# Reshaping a minibinder against ribosomal protein uL24

The surface covered by this minibinder lay on the large ribosomal subunit protein uL24 from Chlamydiia. It consisted mostly of β-strands and adjoining loops, with exposed hydrophobic side chains set among lysines and glutamates. The 69-residue binder lay across it with its first two helices and nearby loops.

Target sequence: MKKIKAEKAVYATKKIRKGDKVVAIAGNNKGQQGTVLKVIGDKVIVQGLNLRKRHVKRSQQNTAGGIIEMEKPIHVSNLSPSVNEGEPVKLKVKANDKGEKQLVYKDGDQDKVYRSLKKHNN

Starting binder: DPDEEVVNILERRVQQYERVPDGDGLGEMIDWLRDIIEDFLREVRDPRLRRRLRELIRRLERIARRLHQ

Predicted starting complex, target first:
Amino acid sequence: MKKIKAEKAVYATKKIRKGDKVVAIAGNNKGQQGTVLKVIGDKVIVQGLNLRKRHVKRSQQNTAGGIIEMEKPIHVSNLSPSVNEGEPVKLKVKANDKGEKQLVYKDGDQDKVYRSLKKHNN
Amino acid sequence: DPDEEVVNILERRVQQYERVPDGDGLGEMIDWLRDIIEDFLREVRDPRLRRRLRELIRRLERIARRLHQ
């Protein structure tokens, strides 16, 4: 039981990195999409999700409503990679013509690239 | 560019924090944001993006010094 859930969490963590688009598939943020800002073990900070908001007191120079935001971490099991404004997708590893590994997903009858698995050179 | 997109997000957030009056909890939020930026700086290789990230750290440090005067 718990081992199956842990395997899914490890898989998702290994596929999710900074800059990826993800959607919450469970929990209080279900249905919301954002960009990954940081991965901390099995938790992820996602722009716009799990926000703590503060309303600051107005001043004579106050502009955009005086709101500041901080994203609380979300357990990776509540997240999925996403495309197309929050559509969760399953990723698989495929090699391209040059043998470089990429994460791909199905879009209709075609495989589309989510991103490369290659990290930055050097 | 995913890296530049993250830098854009962080720049907007730093700008938000710069406009906020000093108050309870701002220091913790600055520490939180600085930690994210420093973590990203360890991975980003593009020198233009690295320069932008280092400037964000300097901007946050100015706010933190004000809070601790």

All structures were computed, and the effect of each mutation was judged from how a model rated the interface, with nothing measured. In each round a script mutated the template, meaning the best design so far, and the variant was compared with it.

## Round 1: E5W

The mutation E5W was expected to hurt binding severely. In helix 1 of the template, E5 formed a salt bridge with target K21, whereas the tryptophan variant could not be placed on the target with confidence. Exchanging a carboxylate for a large neutral ring probably removed an electrostatic anchor, and E5 was retained.

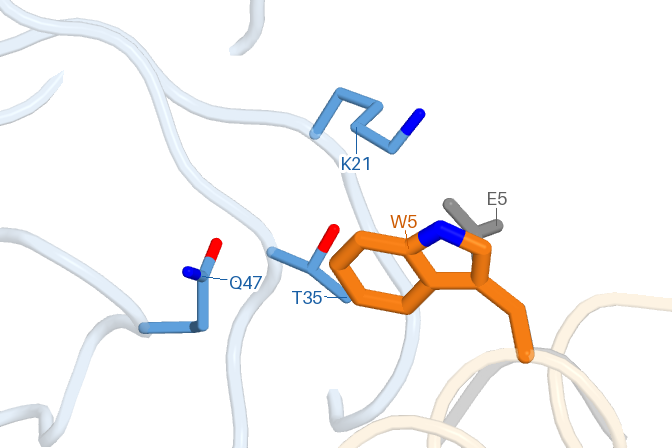
Binder mutation E5W is laid onto the template's pose near target K21, T35 and Q47, with the old side chain gray, the new one orange and target residues blue. In every panel, a dashed line is a polar contact in that particular model; the text goes by what most predictions agree on, which may be fewer bonds.

## Round 2: P21A

With P21A, predicted binding was stronger. The proline, in the loop after helix 1, had rested against target V56. Alanine lay against target Q61 instead, and binder Q16 gained a hydrogen bond to the backbone of target E69. Proline restricts backbone geometry, so its removal may have let the loop and the end of the helix settle more favorably. This variant became the template.

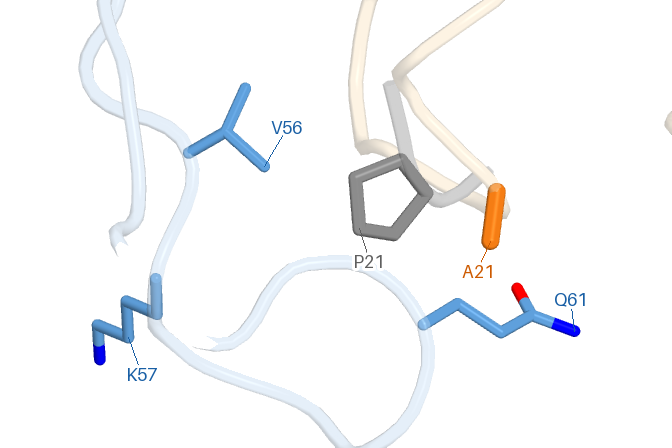
Binder mutation P21A is shown with target V56, K57 and Q61.

## Round 3: I9T, L26V and D46Y

Together, I9T, L26V and D46Y made a far poorer predicted binder. I9 in helix 1 had packed against target T35, L37 and Q47, L26 in helix 2 had only grazed target I68, and the loop residue D46 had no consistent partner. The variant had no reliable bound arrangement. A smaller, more polar threonine could have weakened the packing at position 9, but its effect could not be separated from the other two. None was kept.

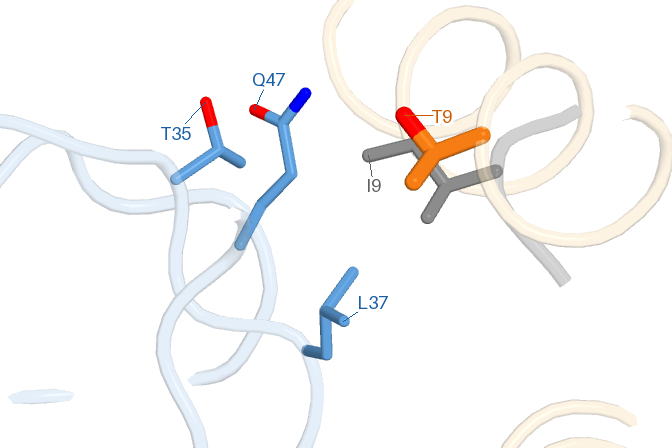
Binder mutation I9T is shown with target T35, L37 and Q47.

## Round 4: R13Y

R13Y was predicted to diminish binding sharply. From helix 1, R13 had formed salt bridges with target E69 and E71, while also packing against E69 and hydrogen bonding to its backbone. The model found no convincing complex with tyrosine. Arginine combines reach, positive charge and hydrogen bond donors, a match for this acidic patch that a neutral ring presumably could not supply. R13 stayed.

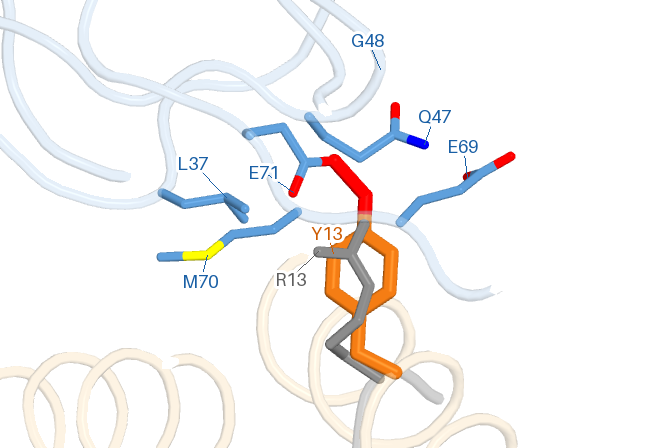
Binder mutation R13Y is shown with target residues including L37, Q47, E69 and E71.

## Round 5: D39Q

Predicted binding was much weaker with D39Q. The aspartate in helix 2 had paired with the charge of target K18 and lain against target K38, while the glutamine variant had no dependable pose. Glutamine is both longer and uncharged, and either difference might have spoiled the fit between these lysines. The template was unchanged.

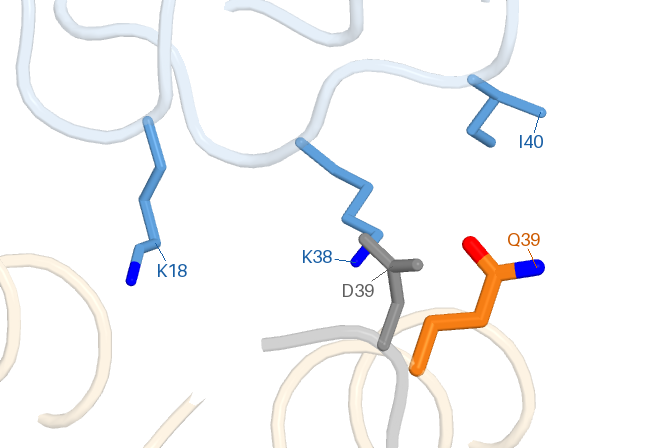
Binder mutation D39Q is shown with target K18, K38 and I40.

## Round 6: E5Y

E5Y gave a much poorer predicted binder. It removed the glutamate that bridged to target K21, and the position of the binder became uncertain. Tyrosine has a polar hydroxyl, yet it fared like tryptophan. The pair of results suggested a need for negative charge, although crowding by either ring remained possible. E5 was again retained.

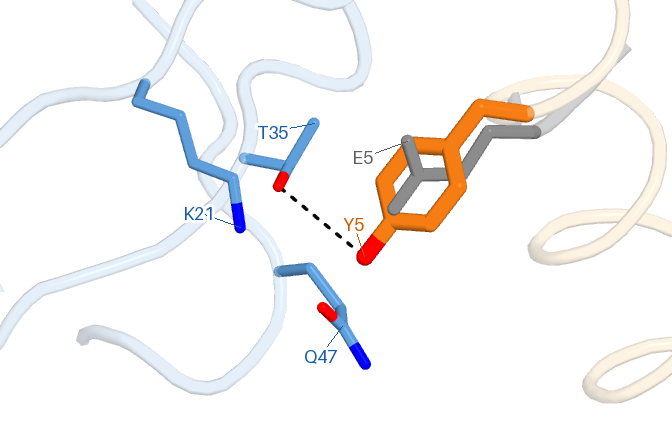
Binder mutation E5Y is shown with target K21, T35 and Q47.

## Round 7: D24I, D39S and E43M

The combination of D24I, D39S and E43M was expected to hurt binding greatly. The loop residue D24 had made a backbone hydrogen bond to target R54, and both D39 and E43 in helix 2 had formed salt bridges with target K18. No trustworthy complex emerged for the variant. Stripping acidic groups from a binder facing a basic surface was a plausible cause, though no single mutation could be blamed. All three were discarded.

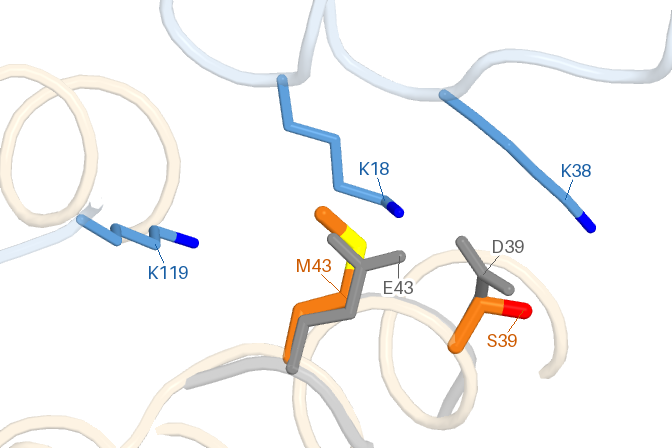
Binder mutations D39S and E43M are laid onto the template's pose near target K18, K38 and K119.

## Round 8: M29H

M29H was predicted to boost binding. Methionine in helix 2 had packed against target I68, E69 and M70. Histidine kept these partners and added target R54, while binder L26 now packed against target I68. A flat, polar ring may have suited this border between hydrophobic and charged residues better than a flexible methionine did. H29 joined A21 in the template.

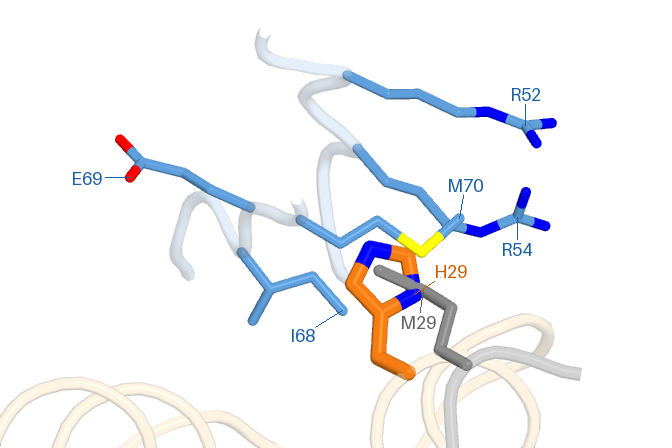
Binder mutation M29H is shown with target R52, R54, I68, E69 and M70.

## Round 9: R19Q

The R19Q variant was a poorer predicted binder. R19, at the end of helix 1, had only brushed target N62 and A64, and glutamine made no lasting contact, although binder R45 gained packing against target H120. These small changes did not readily explain the outcome. The arginine remained.

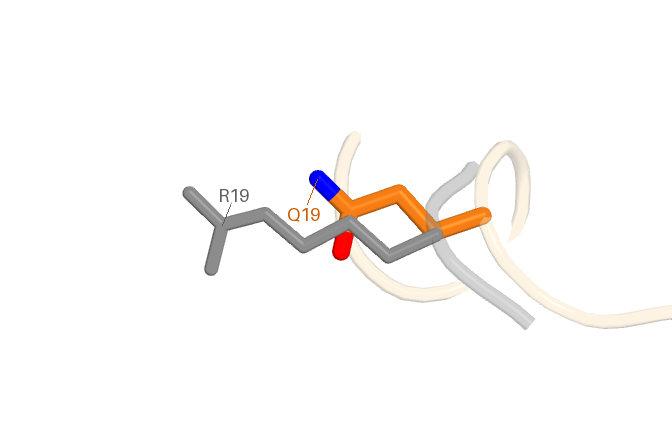
Binder mutation R19Q is shown, with no target residue close enough to be drawn.

## Round 10: V20A

V20A left predicted binding essentially unchanged. Valine in the loop after helix 1 had lain against target V56 and I68, while the shorter alanine reached only V56. The lost contact apparently mattered little, perhaps because other binder residues also covered I68. With no clear gain, the template kept V20.

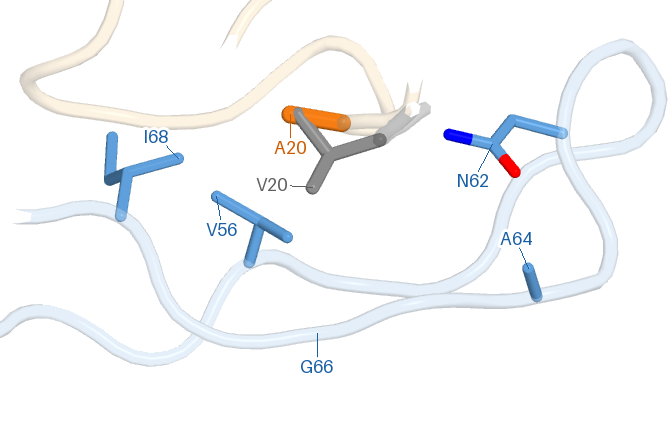
Binder mutation V20A is shown with target residues including V56, G66 and I68.

## Round 11: F40T, E43D and E55R

F40T, E43D and E55R together were expected to help binding. In helix 2, F40 had packed against target K18, and threonine preserved that packing while adding a hydrogen bond to the lysine. E43 had formed a salt bridge with K18, but the shorter aspartate made only glancing contact with it and with target H120. Position 55 in helix 3 had no regular target partner before or after. Elsewhere, binder V6 gained packing against K18.

A small hydroxyl-bearing residue may have accommodated the lysine better than a phenyl ring, but the credit belonged to the set as a whole. All three mutations entered the template.

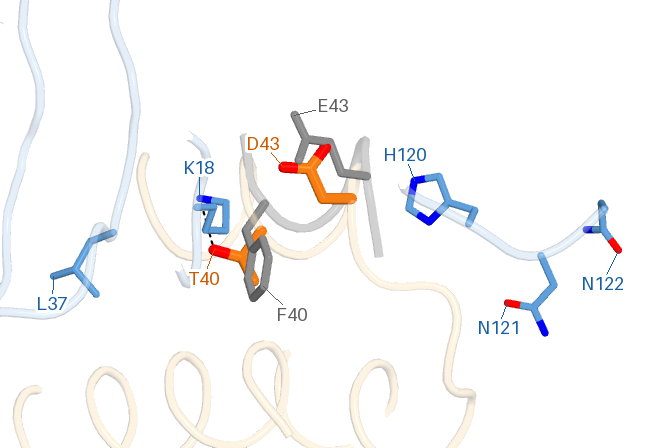
Binder mutations E43D and F40T are shown with target residues including K18, L37 and H120.

## Round 12: D39L

D39L was predicted to diminish binding drastically. Aspartate had still bridged to target K18 and packed against target K38, whereas leucine left the complex without a well-defined arrangement. Leucine branches at the same atom as aspartate but offers lysine neither charge nor a hydrogen bond, so packing alone seemed insufficient here. D39 was kept.

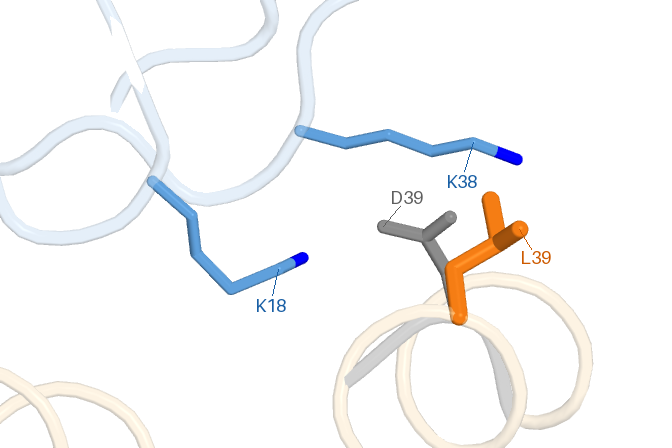
Binder mutation D39L is laid onto the template's pose near target K18 and K38.

## Round 13: D39N

With D39N, predicted binding was weaker, though the loss was smaller than with leucine. Asparagine still packed against target K38, but a hydrogen bond replaced the salt bridge to target K18. Binder D43 picked up a salt bridge to K18, binder Q16 gained a hydrogen bond to the backbone of target I67, and binder A21 lost its contact with target N62.

Because asparagine is nearly the same shape as aspartate, this comparison pointed to the charge itself as valuable. The greater loss with glutamine, albeit on an earlier template, hinted that length also mattered. The template retained D39.

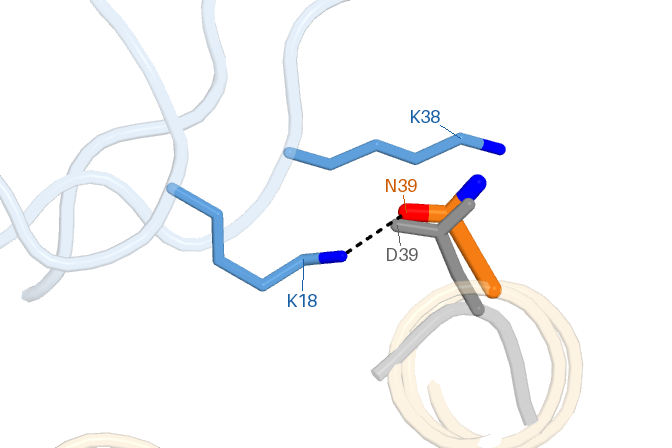
Binder mutation D39N is shown with target K18 and K38.

## Round 14: D35F

D35F produced a far poorer predicted binder. D35, a helical turn before D39, had formed a salt bridge with target K38, and the phenylalanine variant could not be docked reliably. The ring removed a charge partner and added hydrophobic bulk beside the lysine, either of which could have been costly. The mutation was dropped.

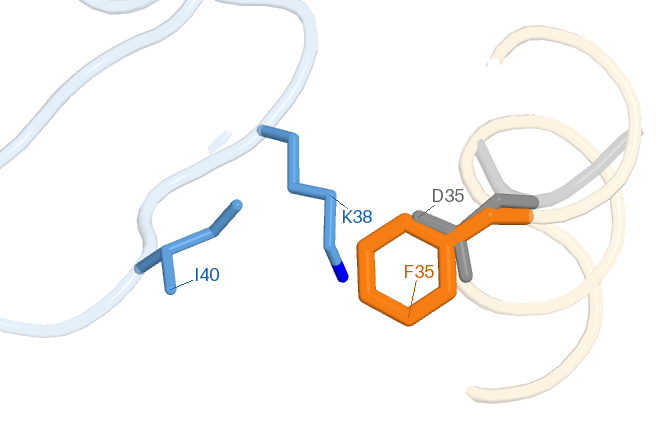
Binder mutation D35F is shown with target K38 and I40.

## Round 15: R13P, Q16N and H29F

Predicted binding fell steeply with R13P, Q16N and H29F. R13 had engaged target E69 and E71, Q16 in helix 1 had packed against target I68 and bonded to the E69 backbone, and H29 had lain against target R54 and I68 through M70. The variant yielded no credible pose. Proline removed the arginine's charge and was likely to distort the helix, which might have been enough, so little could be concluded about N16 or F29. None was carried forward.

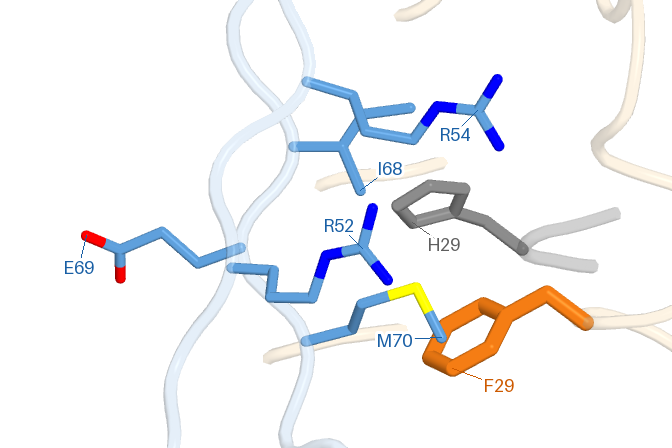
Binder mutation H29F is shown with target R52, R54, I68, E69 and M70.

## Round 16: D35V

D35V was expected to hurt binding badly. It removed the carboxylate paired with target K38, and no secure placement of the binder was found. Valine is much smaller than phenylalanine, so the lost salt bridge was a likelier shared explanation than bulk, although valine is also a mediocre helix former. D35 stayed.

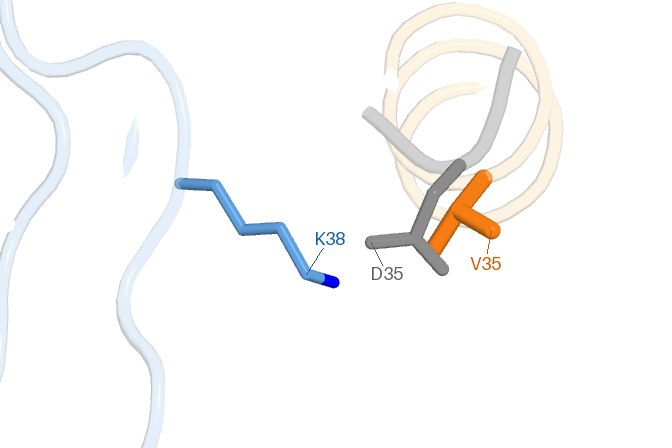
Binder mutation D35V is shown with target K38.

## Round 17: I9L, H29M and D39E

The variant carrying I9L, H29M and D39E was a much poorer predicted binder. In the template, I9 packed against target T35, L37 and Q47, H29 against target R54 and I68 through M70, and D39 bridged to target K18 beside K38. The new complex was too uncertain to assign contacts.

Returning to methionine undid an earlier gain, while the other mutations preserved hydrophobicity or charge but altered shape. Side chain geometry may therefore have mattered, though the individual effects were unresolved. The template stood.

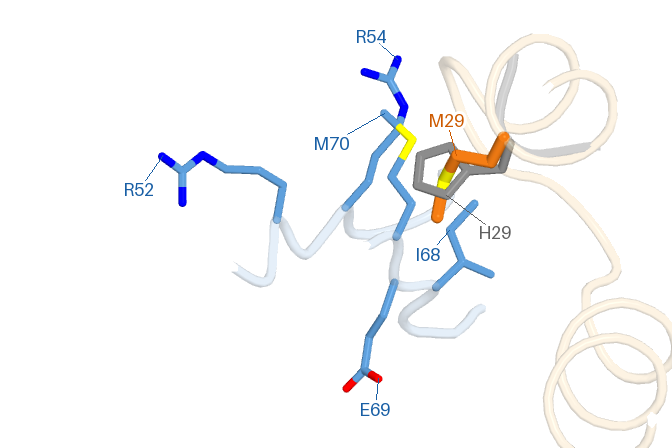
Binder mutation H29M is laid onto the template's pose near target R52, R54, I68, E69 and M70.

## Round 18: A21L

A21L made no appreciable difference to predicted binding. Both alanine and leucine rested against target N62, while binder H29 lost its packing against target E69. This loop position apparently had room for a larger side chain without benefiting from it, consistent with the earlier gain having come from removing proline. A21 was retained.

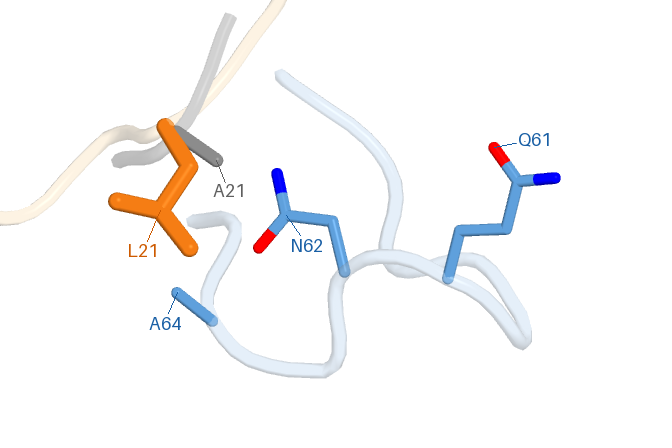
Binder mutation A21L is shown with target Q61, N62 and A64.

## The resulting design

The best design was the template established in round 11, carrying P21A, M29H, F40T, E43D and E55R. Its predicted binding was much stronger than that of the starting binder, and its interface was modelled with confidence.

Final binder: DPDEEVVNILERRVQQYERVADGDGLGEHIDWLRDIIEDTLRDVRDPRLRRRLRRLIRRLERIARRLHQ

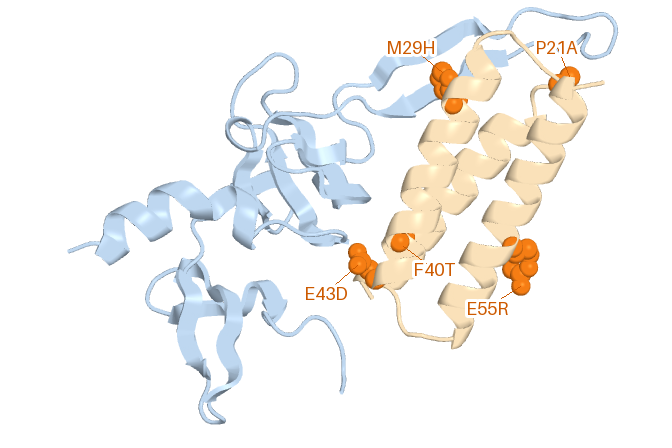
The final complex is shown with the target pale blue, the binder pale orange and side chains that differ from the start as orange spheres.

## What the target favored

The predictions favored complementary charges at four binder positions: E5 facing target K21, D35 facing K38, D39 facing K18, and R13 facing E69 and E71. Every single mutation tried at these positions weakened predicted binding. Aromatic or aliphatic replacements were especially costly, and even asparagine fell short at position 39.

Between these anchors, binder I9 and I36 supplied hydrophobic packing around target L37, W32 covered target M70 and E71, and Q16 and Y17 packed against target I68 while bonding to the E69 backbone. None of these was mutated alone, so their roles were inferred from the modelled contacts.

The predictions also favored histidine over methionine at position 29, and alanine or leucine rather than proline at position 21. Position 20 tolerated alanine, whereas arginine was preferred to glutamine at position 19 for unclear reasons. Threonine at position 40 offered target K18 a polar partner, but was supported only together with D43 and R55. Overall, the predictions favored refining the loop and the packing around the charge pairs, and avoiding any trade of those pairs for hydrophobic bulk.